The target is a conserved domain protein from Parvimonas.

Target sequence: MKDYLFIYKNEEKIEYGKVINSKLNSYFVKVFSDFEIGDIYRVRVVKKVDSLQCFFVELKNGKNGFLDFKDTIGEVKVGDVIFVEIYKINAGEKAPNVSMNFSVSSMFSVISYKNREDILISKN

Starting nanobody, numbered sequentially along the chain: QVQLVESGGGLVQAGGSLRLSCAASGFTISDDYVHWYRQAPGKEREWVAAISESGGSTHYADSVKGRFTISRDNAKNTVYLQMNSLKPEDTAVYYCNVFRLRGYGYGSRYWGQGTQVTVSA

The predicted pose of the binder on its target:
Amino acid sequence: MKDYLFIYKNEEKIEYGKVINSKLNSYFVKVFSDFEIGDIYRVRVVKKVDSLQCFFVELKNGKNGFLDFKDTIGEVKVGDVIFVEIYKINAGEKAPNVSMNFSVSSMFSVISYKNREDILISKN
Amino acid sequence: QVQLVESGGGLVQAGGSLRLSCAASGFTISDDYVHWYRQAPGKEREWVAAISESGGSTHYADSVKGRFTISRDNAKNTVYLQMNSLKPEDTAVYYCNVFRLRGYGYGSRYWGQGTQVTVSA
Repeated sequence: MKDYLFIYKNEEKIEYGKVINSKLNSYFVKVFSDFEIGDIYRVRVVKKVDSLQCFFVELKNGKNGFLDFKDTIGEVKVGDVIFVEIYKINAGEKAPNVSMNFSVSSMFSVISYKNREDILISKN
Repeated sequence: QVQLVESGGGLVQAGGSLRLSCAASGFTISDDYVHWYRQAPGKEREWVAAISESGGSTHYADSVKGRFTISRDNAKNTVYLQMNSLKPEDTAVYYCNVFRLRGYGYGSRYWGQGTQVTVSA
């Protein structure tokens, strides 16, 4: 077969493209940010800020998450281990917003492209 | 410019005591939550204890509760970890960690270099 689609994924990136007549026809790469909306993490609460009505939690790679009191379930204190979902990615150095109230929507997404015949990603 | 220096580690027999210090320079530690973490060889870093800005709240991992005491002397810009009834399982490099609030949704974490604690049987 001379023509095929390929996908390669690791923790840092997803690469995909197609080969036509044994030559690379298209190539795309998405370098993952550290976090994505809908990701669920097991995290430790590292600071309570009463004046801002929030907690900070420790995410991976030394990054923090921002947990508003309104997004908590039950009593939360510094040192606790909790599960949180990322619901907003913020620009710059501002921590992603996280919540203990998980979304029940689909855990899967289909990556769509527009006006790009040479990109197709599907689950299986 | 921000620096945390741990000290007070060493070799001690099981049942003994050590007091670790975390001295801050380049900032005033009294505005910050301070944590102790530890990491044994081949294991993930483990949270040990935390103390609030004023020292009014302290928190401990179950594995050290009743044996370790976190405290602070804000006049000396220093946080302490008093470790009593030490066990071989407490052997690790101990790290001081400061969480500095910089604003709504903004926080910075600073780490010291670590101090080795070795508890012999």

The structures and binding effects that follow may be plausible, but all are computed and none is measured.

## Variant 1

With D31E/R109Y, computed binding is essentially unchanged, so the starting design remains the running best. In CDR1, Glu31 only grazes the target's Lys47, as Asp31 did. In CDR3, Arg109 formed a salt bridge with the target's Glu58; tyrosine gives that up but lies against Val46, Glu58, Gly62 and Asn64. Broader packing may offset the lost charge pair.

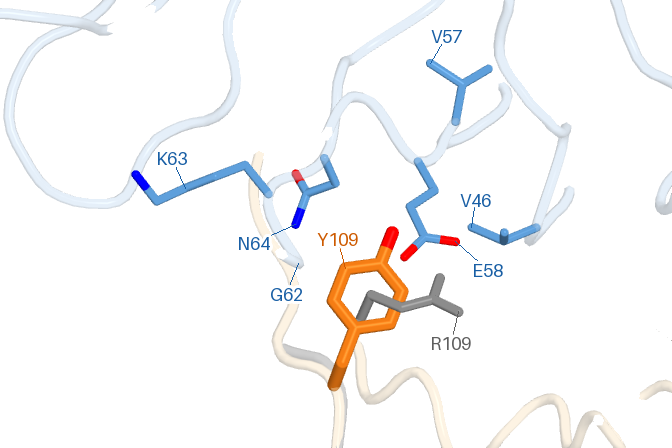
R109Y near the target's Val46, Glu58, Gly62 and Asn64, with the old side chain gray, the new one orange and target residues blue. These views use one predicted model apiece and draw its polar contacts as dashes; some don't hold up in repeat predictions, and the text doesn't count them.

## Variant 2

Y106H/G107R/R109Y, all in CDR3, is expected to be a much weaker binder and is dropped. In the running best, Tyr106 rests on the target's Glu93 and Lys94, and the backbone of Gly107 hydrogen-bonds to Asn64. The variant has no reliable modelled placement, but since R109Y was tolerated earlier, suspicion falls on the other two changes.

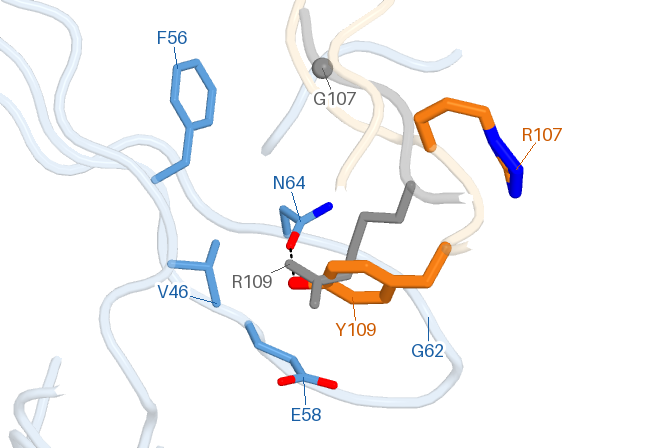
R109Y and G107R with the target's Val46, Phe56, Glu58 and Asn64.

## Variant 3

Y33E/H35L/R109H ranks worse and is set aside. In CDR1, Tyr33 packed against the target's Lys47 and Val78, while His35 hydrogen-bonded to the backbone of Val46. Leucine's side chain cannot make that bond, but the new arrangement is too uncertain to single out a cause.

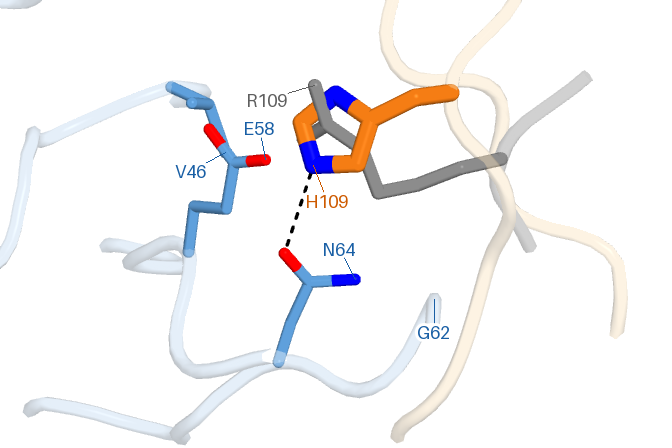
R109H beside the target's Val46, Glu58, Gly62 and Asn64.

## Variant 4

A50Y/R109N is computed to be unfavorable, and we keep neither change. Ala50 in CDR2 just brushes the target's Val78, so a tyrosine might crowd that spot, and asparagine cannot replace Arg109's salt bridge. Both are guesses, as no dependable complex emerges.

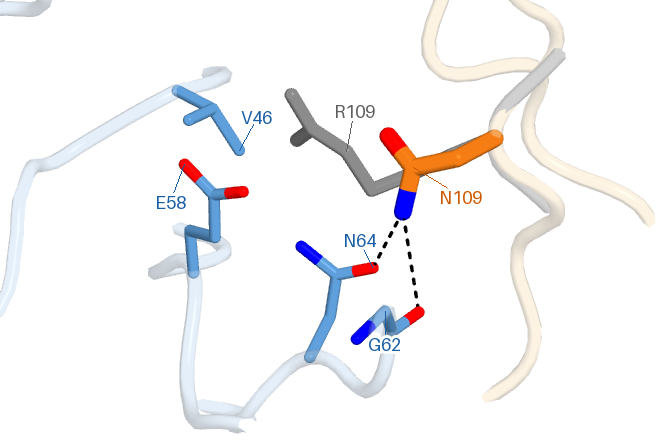
R109N with the target's Val46, Glu58, Gly62 and Asn64.

## Variant 5

Y33D is predicted to boost binding and becomes the running best. Aspartate gives up the tyrosine's contact with the target's Val78, but still packs on Lys47 and adds a salt bridge to it. The binder's Glu53 already pairs with that lysine, which apparently welcomes a second acidic partner. The gain comes even though Phe99 in CDR3 loses touch with the target's Asn64.

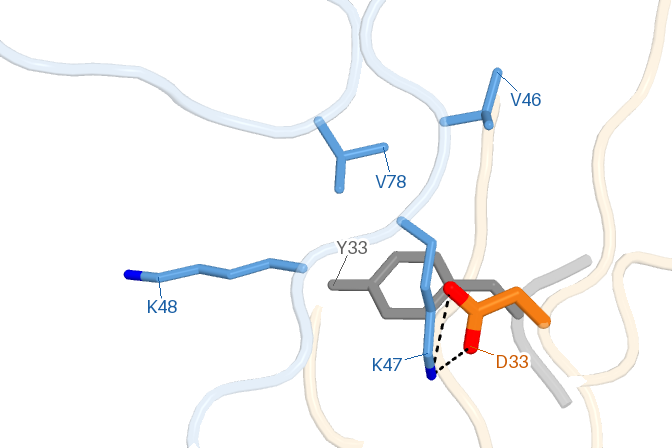
Y33D among the target's Val46, Lys47, Lys48 and Val78.

## Variant 6

Y106I ranks about level with the running best and is not adopted. Isoleucine lies on the target's Glu93 and Lys94 just as tyrosine did, and the binder's Arg109 picks up a contact with Val46. The aromatic ring seems dispensable here, perhaps because a branched side chain also covers the carbon stretches of these charged residues.

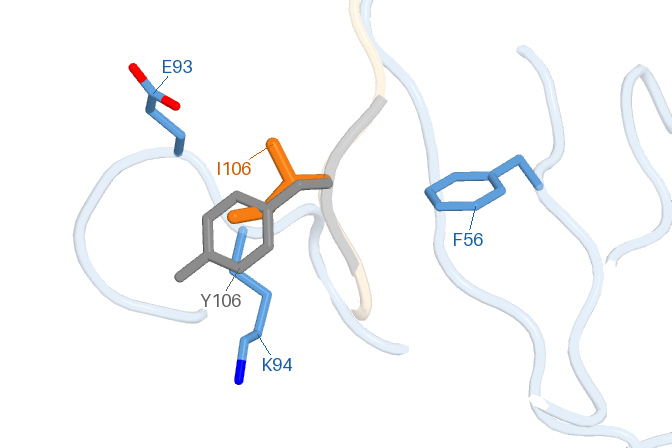
Y106I next to the target's Phe56, Glu93 and Lys94.

## Variant 7

For L101R/Y104E/G107L, computed binding goes down sharply, and we discard the variant. Leu101 in CDR3 sat against the target's Val49, Leu52 and Phe56. Tyr104 covered Leu52, Phe66 and Lys94 and hydrogen-bonded to Asp68. Placing charges on this largely hydrophobic patch is probably costly, though there is no trustworthy structure to check, and Gly107 changes too.

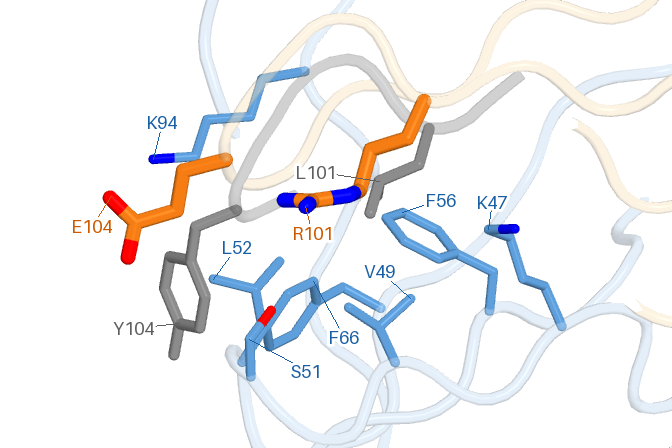
L101R and Y104E with the target's Val49, Leu52, Phe56, Phe66 and Lys94.

## Variant 8

F99A/R102L/R109N ranks far worse and goes no further. Phe99 packed against the target's Val46, Lys47 and Phe56, a surface alanine is too small to cover. Arg109's salt bridge is also removed, whereas Arg102 had no lasting contact. The variant's position is unresolved, so lost packing is only a likely contributor.

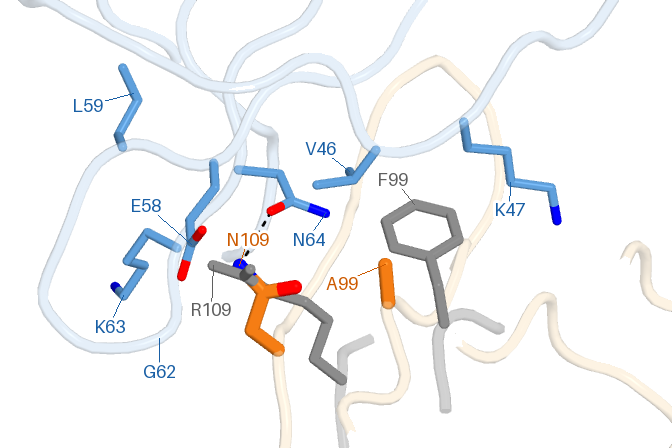
R109N and F99A near the target's Val46, Lys47, Glu58 and Asn64.

## Variant 9

G105R/Y106L/R109M is predicted to diminish binding greatly and is left behind. Arg105 keeps the glycine's backbone hydrogen bond with the target's Ala95, packs on Phe66 and hydrogen-bonds to Asn90 and Asn97, but brings its positive charge close to Lys88. Leu106 preserves the old packing, while Met109 touches Glu58 without a salt bridge.

The binder also loses hydrogen bonds from Tyr104 to the target's Asp68, and from positions 107 and 109 to Asn64. Repulsion and lost bonds plausibly outweigh the new contacts.

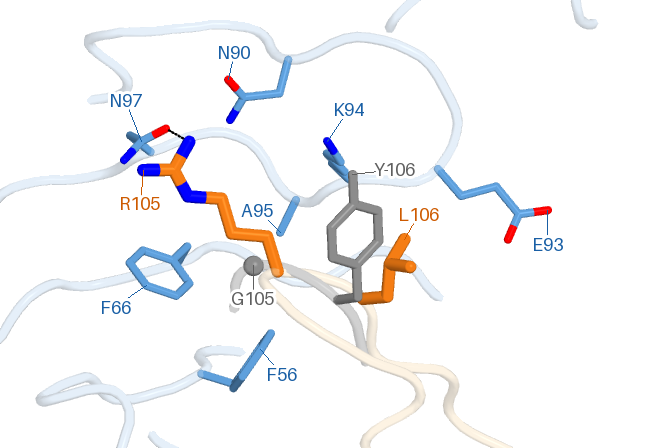
G105R and Y106L with the target's Phe66, Asn90, Glu93, Lys94, Ala95 and Asn97.

## Variant 10

Y104W/R109G is computed to be strongly unfavorable and is not kept. Tryptophan is bulkier than Tyr104 and lacks its hydroxyl for bonding to the target's Asp68, while glycine removes the side chain that engaged Glu58. Either could matter, and no settled structure separates them.

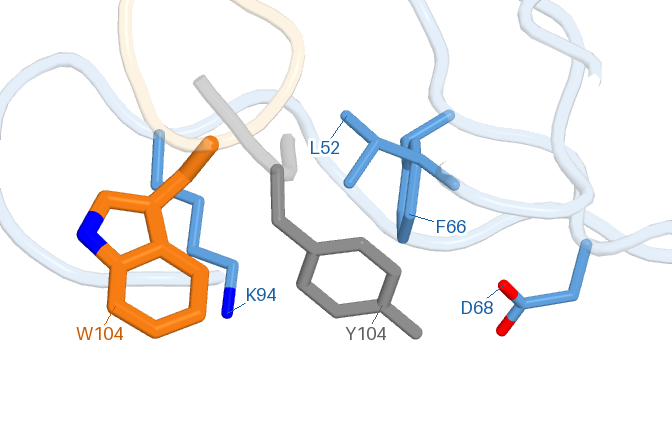
Y104W, laid onto the earlier design's pose, with the target's Leu52, Phe66, Asp68 and Lys94.

## Variant 11

F99W is expected to be a far weaker binder, so phenylalanine stays. This time a single change is responsible, although the new contacts cannot be reliably modelled. The space by the target's Val46, Lys47 and Phe56 seems to suit phenylalanine's size and shape, and being aromatic is not enough.

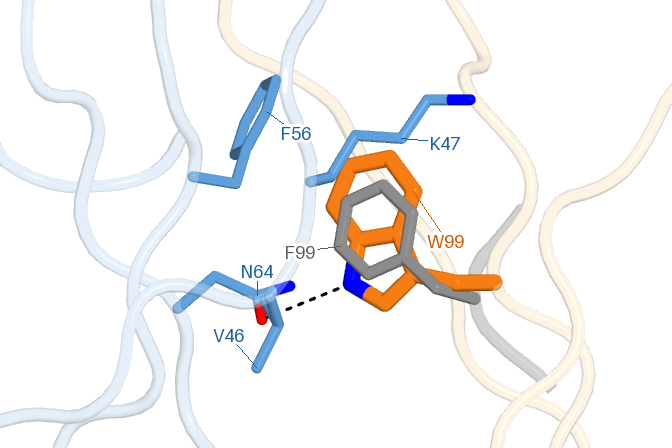
F99W with the target's Val46, Lys47, Phe56 and Asn64.

## Variant 12

With G105D/G107R, computed binding goes down, and the running best stands. Arg107 gains a salt bridge with the target's Glu93, but the backbone hydrogen bonds to Ala95 and Asn64 disappear, and Asp105 only skims the surface. The binder's Phe99, Tyr104 and Arg109 also lose contacts. The loop appears to be unseated, at a cost that one new charge pair does not repay.

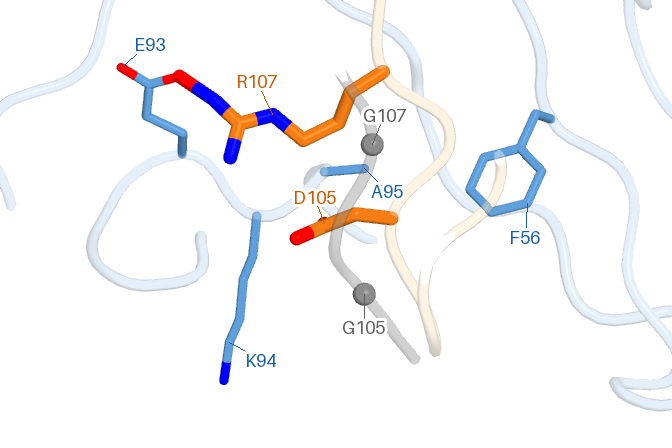
G105D and G107R, with the old binder laid onto the new pose, near the target's Phe56, Glu93, Lys94 and Ala95.

## Variant 13

E53T/F99G ranks much worse and is dropped. Threonine in CDR2 cannot maintain Glu53's salt bridge with the target's Lys47, and glycine removes the ring that packed against that same lysine, Val46 and Phe56. No clear binding mode emerges, so we cannot divide the loss between them.

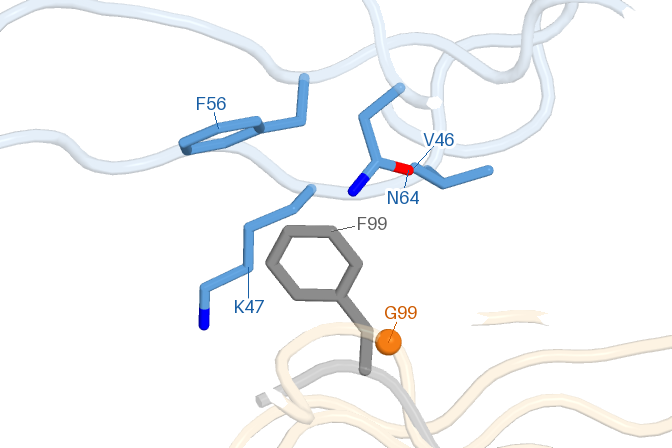
F99G, laid onto the earlier design's pose, with the target's Val46, Lys47, Phe56 and Asn64.

## Variant 14

H35R is predicted to diminish binding severely, and histidine is retained. His35 both packs on the target's Val46 and hydrogen-bonds to its backbone. The variant's placement is uncertain, but this site may need a compact polar ring, which neither arginine nor the earlier leucine supplies.

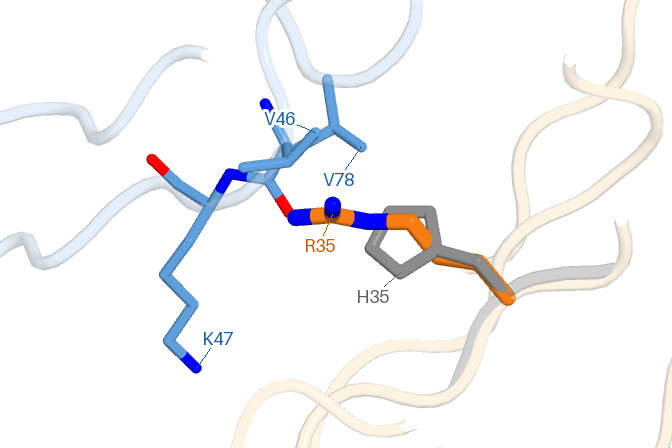
H35R, laid onto the earlier design's pose, with the target's Val46, Lys47 and Val78.

## Variant 15

Computed binding goes down steeply with Y104I/G107K, which we set aside. Isoleucine lacks the ring that lay on the target's Leu52 and Phe66, and lysine may disturb the backbone shape that lets Gly107 bond to Asn64. Without a credible complex, both explanations remain tentative.

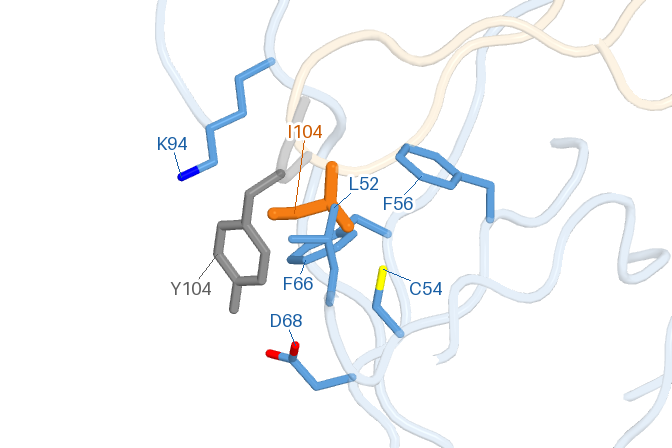
Y104I, laid onto the earlier design's pose, with the target's Leu52, Phe56, Phe66 and Asp68.

## Variant 16

G105M/Y106I is expected to be a stronger binder and joins Y33D in the running best. Met105 keeps the backbone hydrogen bond with the target's Ala95 and adds packing on Phe66 and Lys94. Ile106 stays on Glu93 and Lys94, while the binder's Tyr104 loses its bond to Asp68.

Because Y106I alone made little difference, methionine is the likely source of the gain. It seems to fill this space without the charge that arginine or aspartate brought.

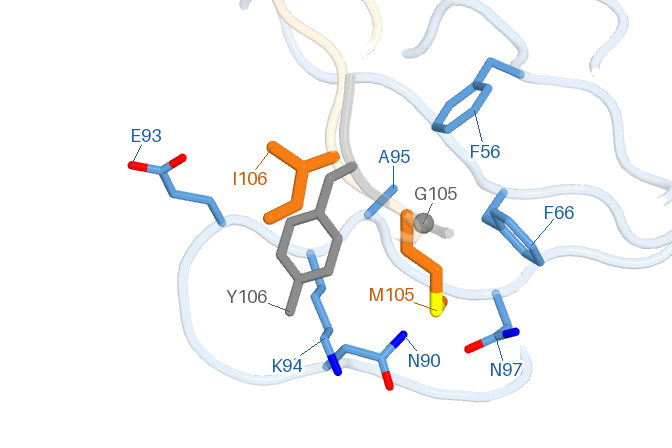
G105M and Y106I with the target's Phe66, Glu93, Lys94 and Ala95.

## Variant 17

D32G/S108V/R109F ranks far better, and all three changes enter the running best. Phe109 trades the salt bridge with the target's Glu58 for packing across Val46, Glu58, Gly62 and Asn64. Position 32 in CDR1 has no lasting contact before or after, and Val108 loses the serine's faint touch on Asn64. The binder's Tyr37 now packs on the target's Arg44, and Leu101 shifts from Val49 to Lys47.

It is tempting to credit phenylalanine, yet tyrosine covered the same residues in variant 1 without a gain. The other two changes might reshape the loops, and the contacts do not settle which matters most.

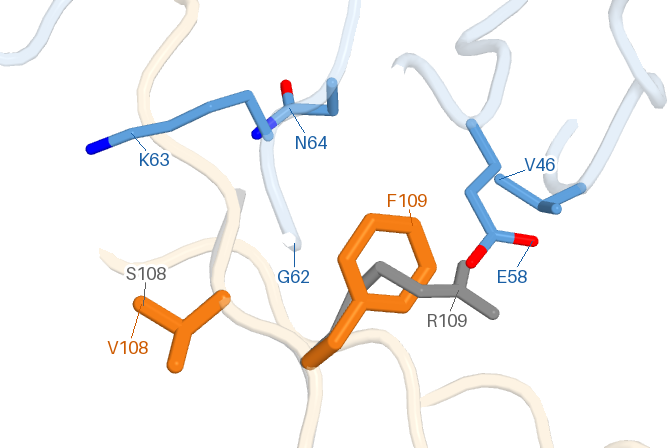
R109F and S108V near the target's Val46, Glu58, Gly62 and Asn64.

## Variant 18

G56S is computed to be roughly neutral and is not carried forward. Neither glycine nor serine at this CDR2 position makes a steady contact with the target, which probably explains the indifference.

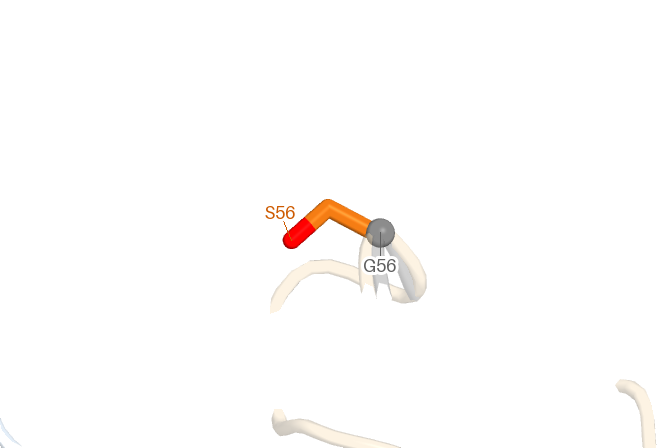
G56S, with no target residue close enough to be drawn.

## What the target asks of a binder

The overall best is variant 17, carrying D32G/Y33D/G105M/Y106I/S108V/R109F. It is expected to be a much stronger binder than the starting design, and its interface is modelled with confidence.

Final sequence: QVQLVESGGGLVQAGGSLRLSCAASGFTISDGDVHWYRQAPGKEREWVAAISESGGSTHYADSVKGRFTISRDNAKNTVYLQMNSLKPEDTAVYYCNVFRLRGYMIGVFYWGQGTQVTVSA

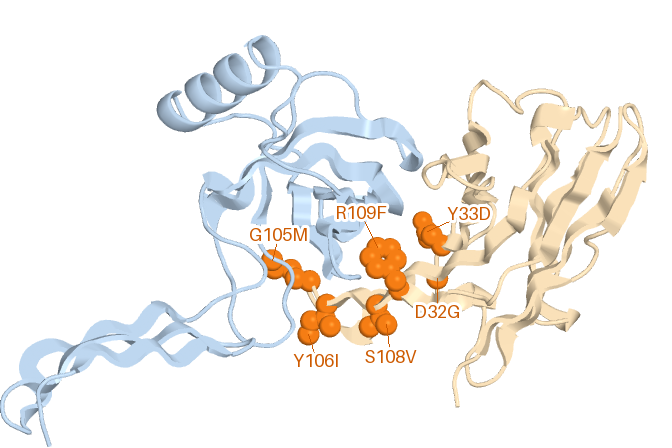
The whole final complex, with the target pale blue, the binder pale orange and side chains that differ from the start as orange spheres.

Around the target's Val46 and Lys47, the predictions favor acidic residues at binder positions 33 and 53 to pair with the lysine, histidine at 35 to bond to the valine's backbone, and phenylalanine at 99 to pack against both.

Along CDR3 they favor mostly hydrophobic side chains: Leu101 on the target's Phe56, Tyr104 on Leu52, Met105 on Phe66, and isoleucine or tyrosine at 106 on Glu93 and Lys94. The backbones of Met105 and Gly107 hold the loop to Ala95 and Asn64. An aromatic ring fits at 109, and in the final model the target's Glu58 pairs with framework Arg45 instead. The binder's Arg102 pairs with Glu93, while Tyr37 and Trp47 rest on Arg44 and His59 on Val78.

The clearest things to avoid are tryptophan at binder position 99 and arginine at 35, each predicted to be very costly alone. With less certainty, since these changes came in combinations, the predictions also argue against shrinking Phe99, replacing Tyr104 or Gly107, and placing a charge at 101 or 105.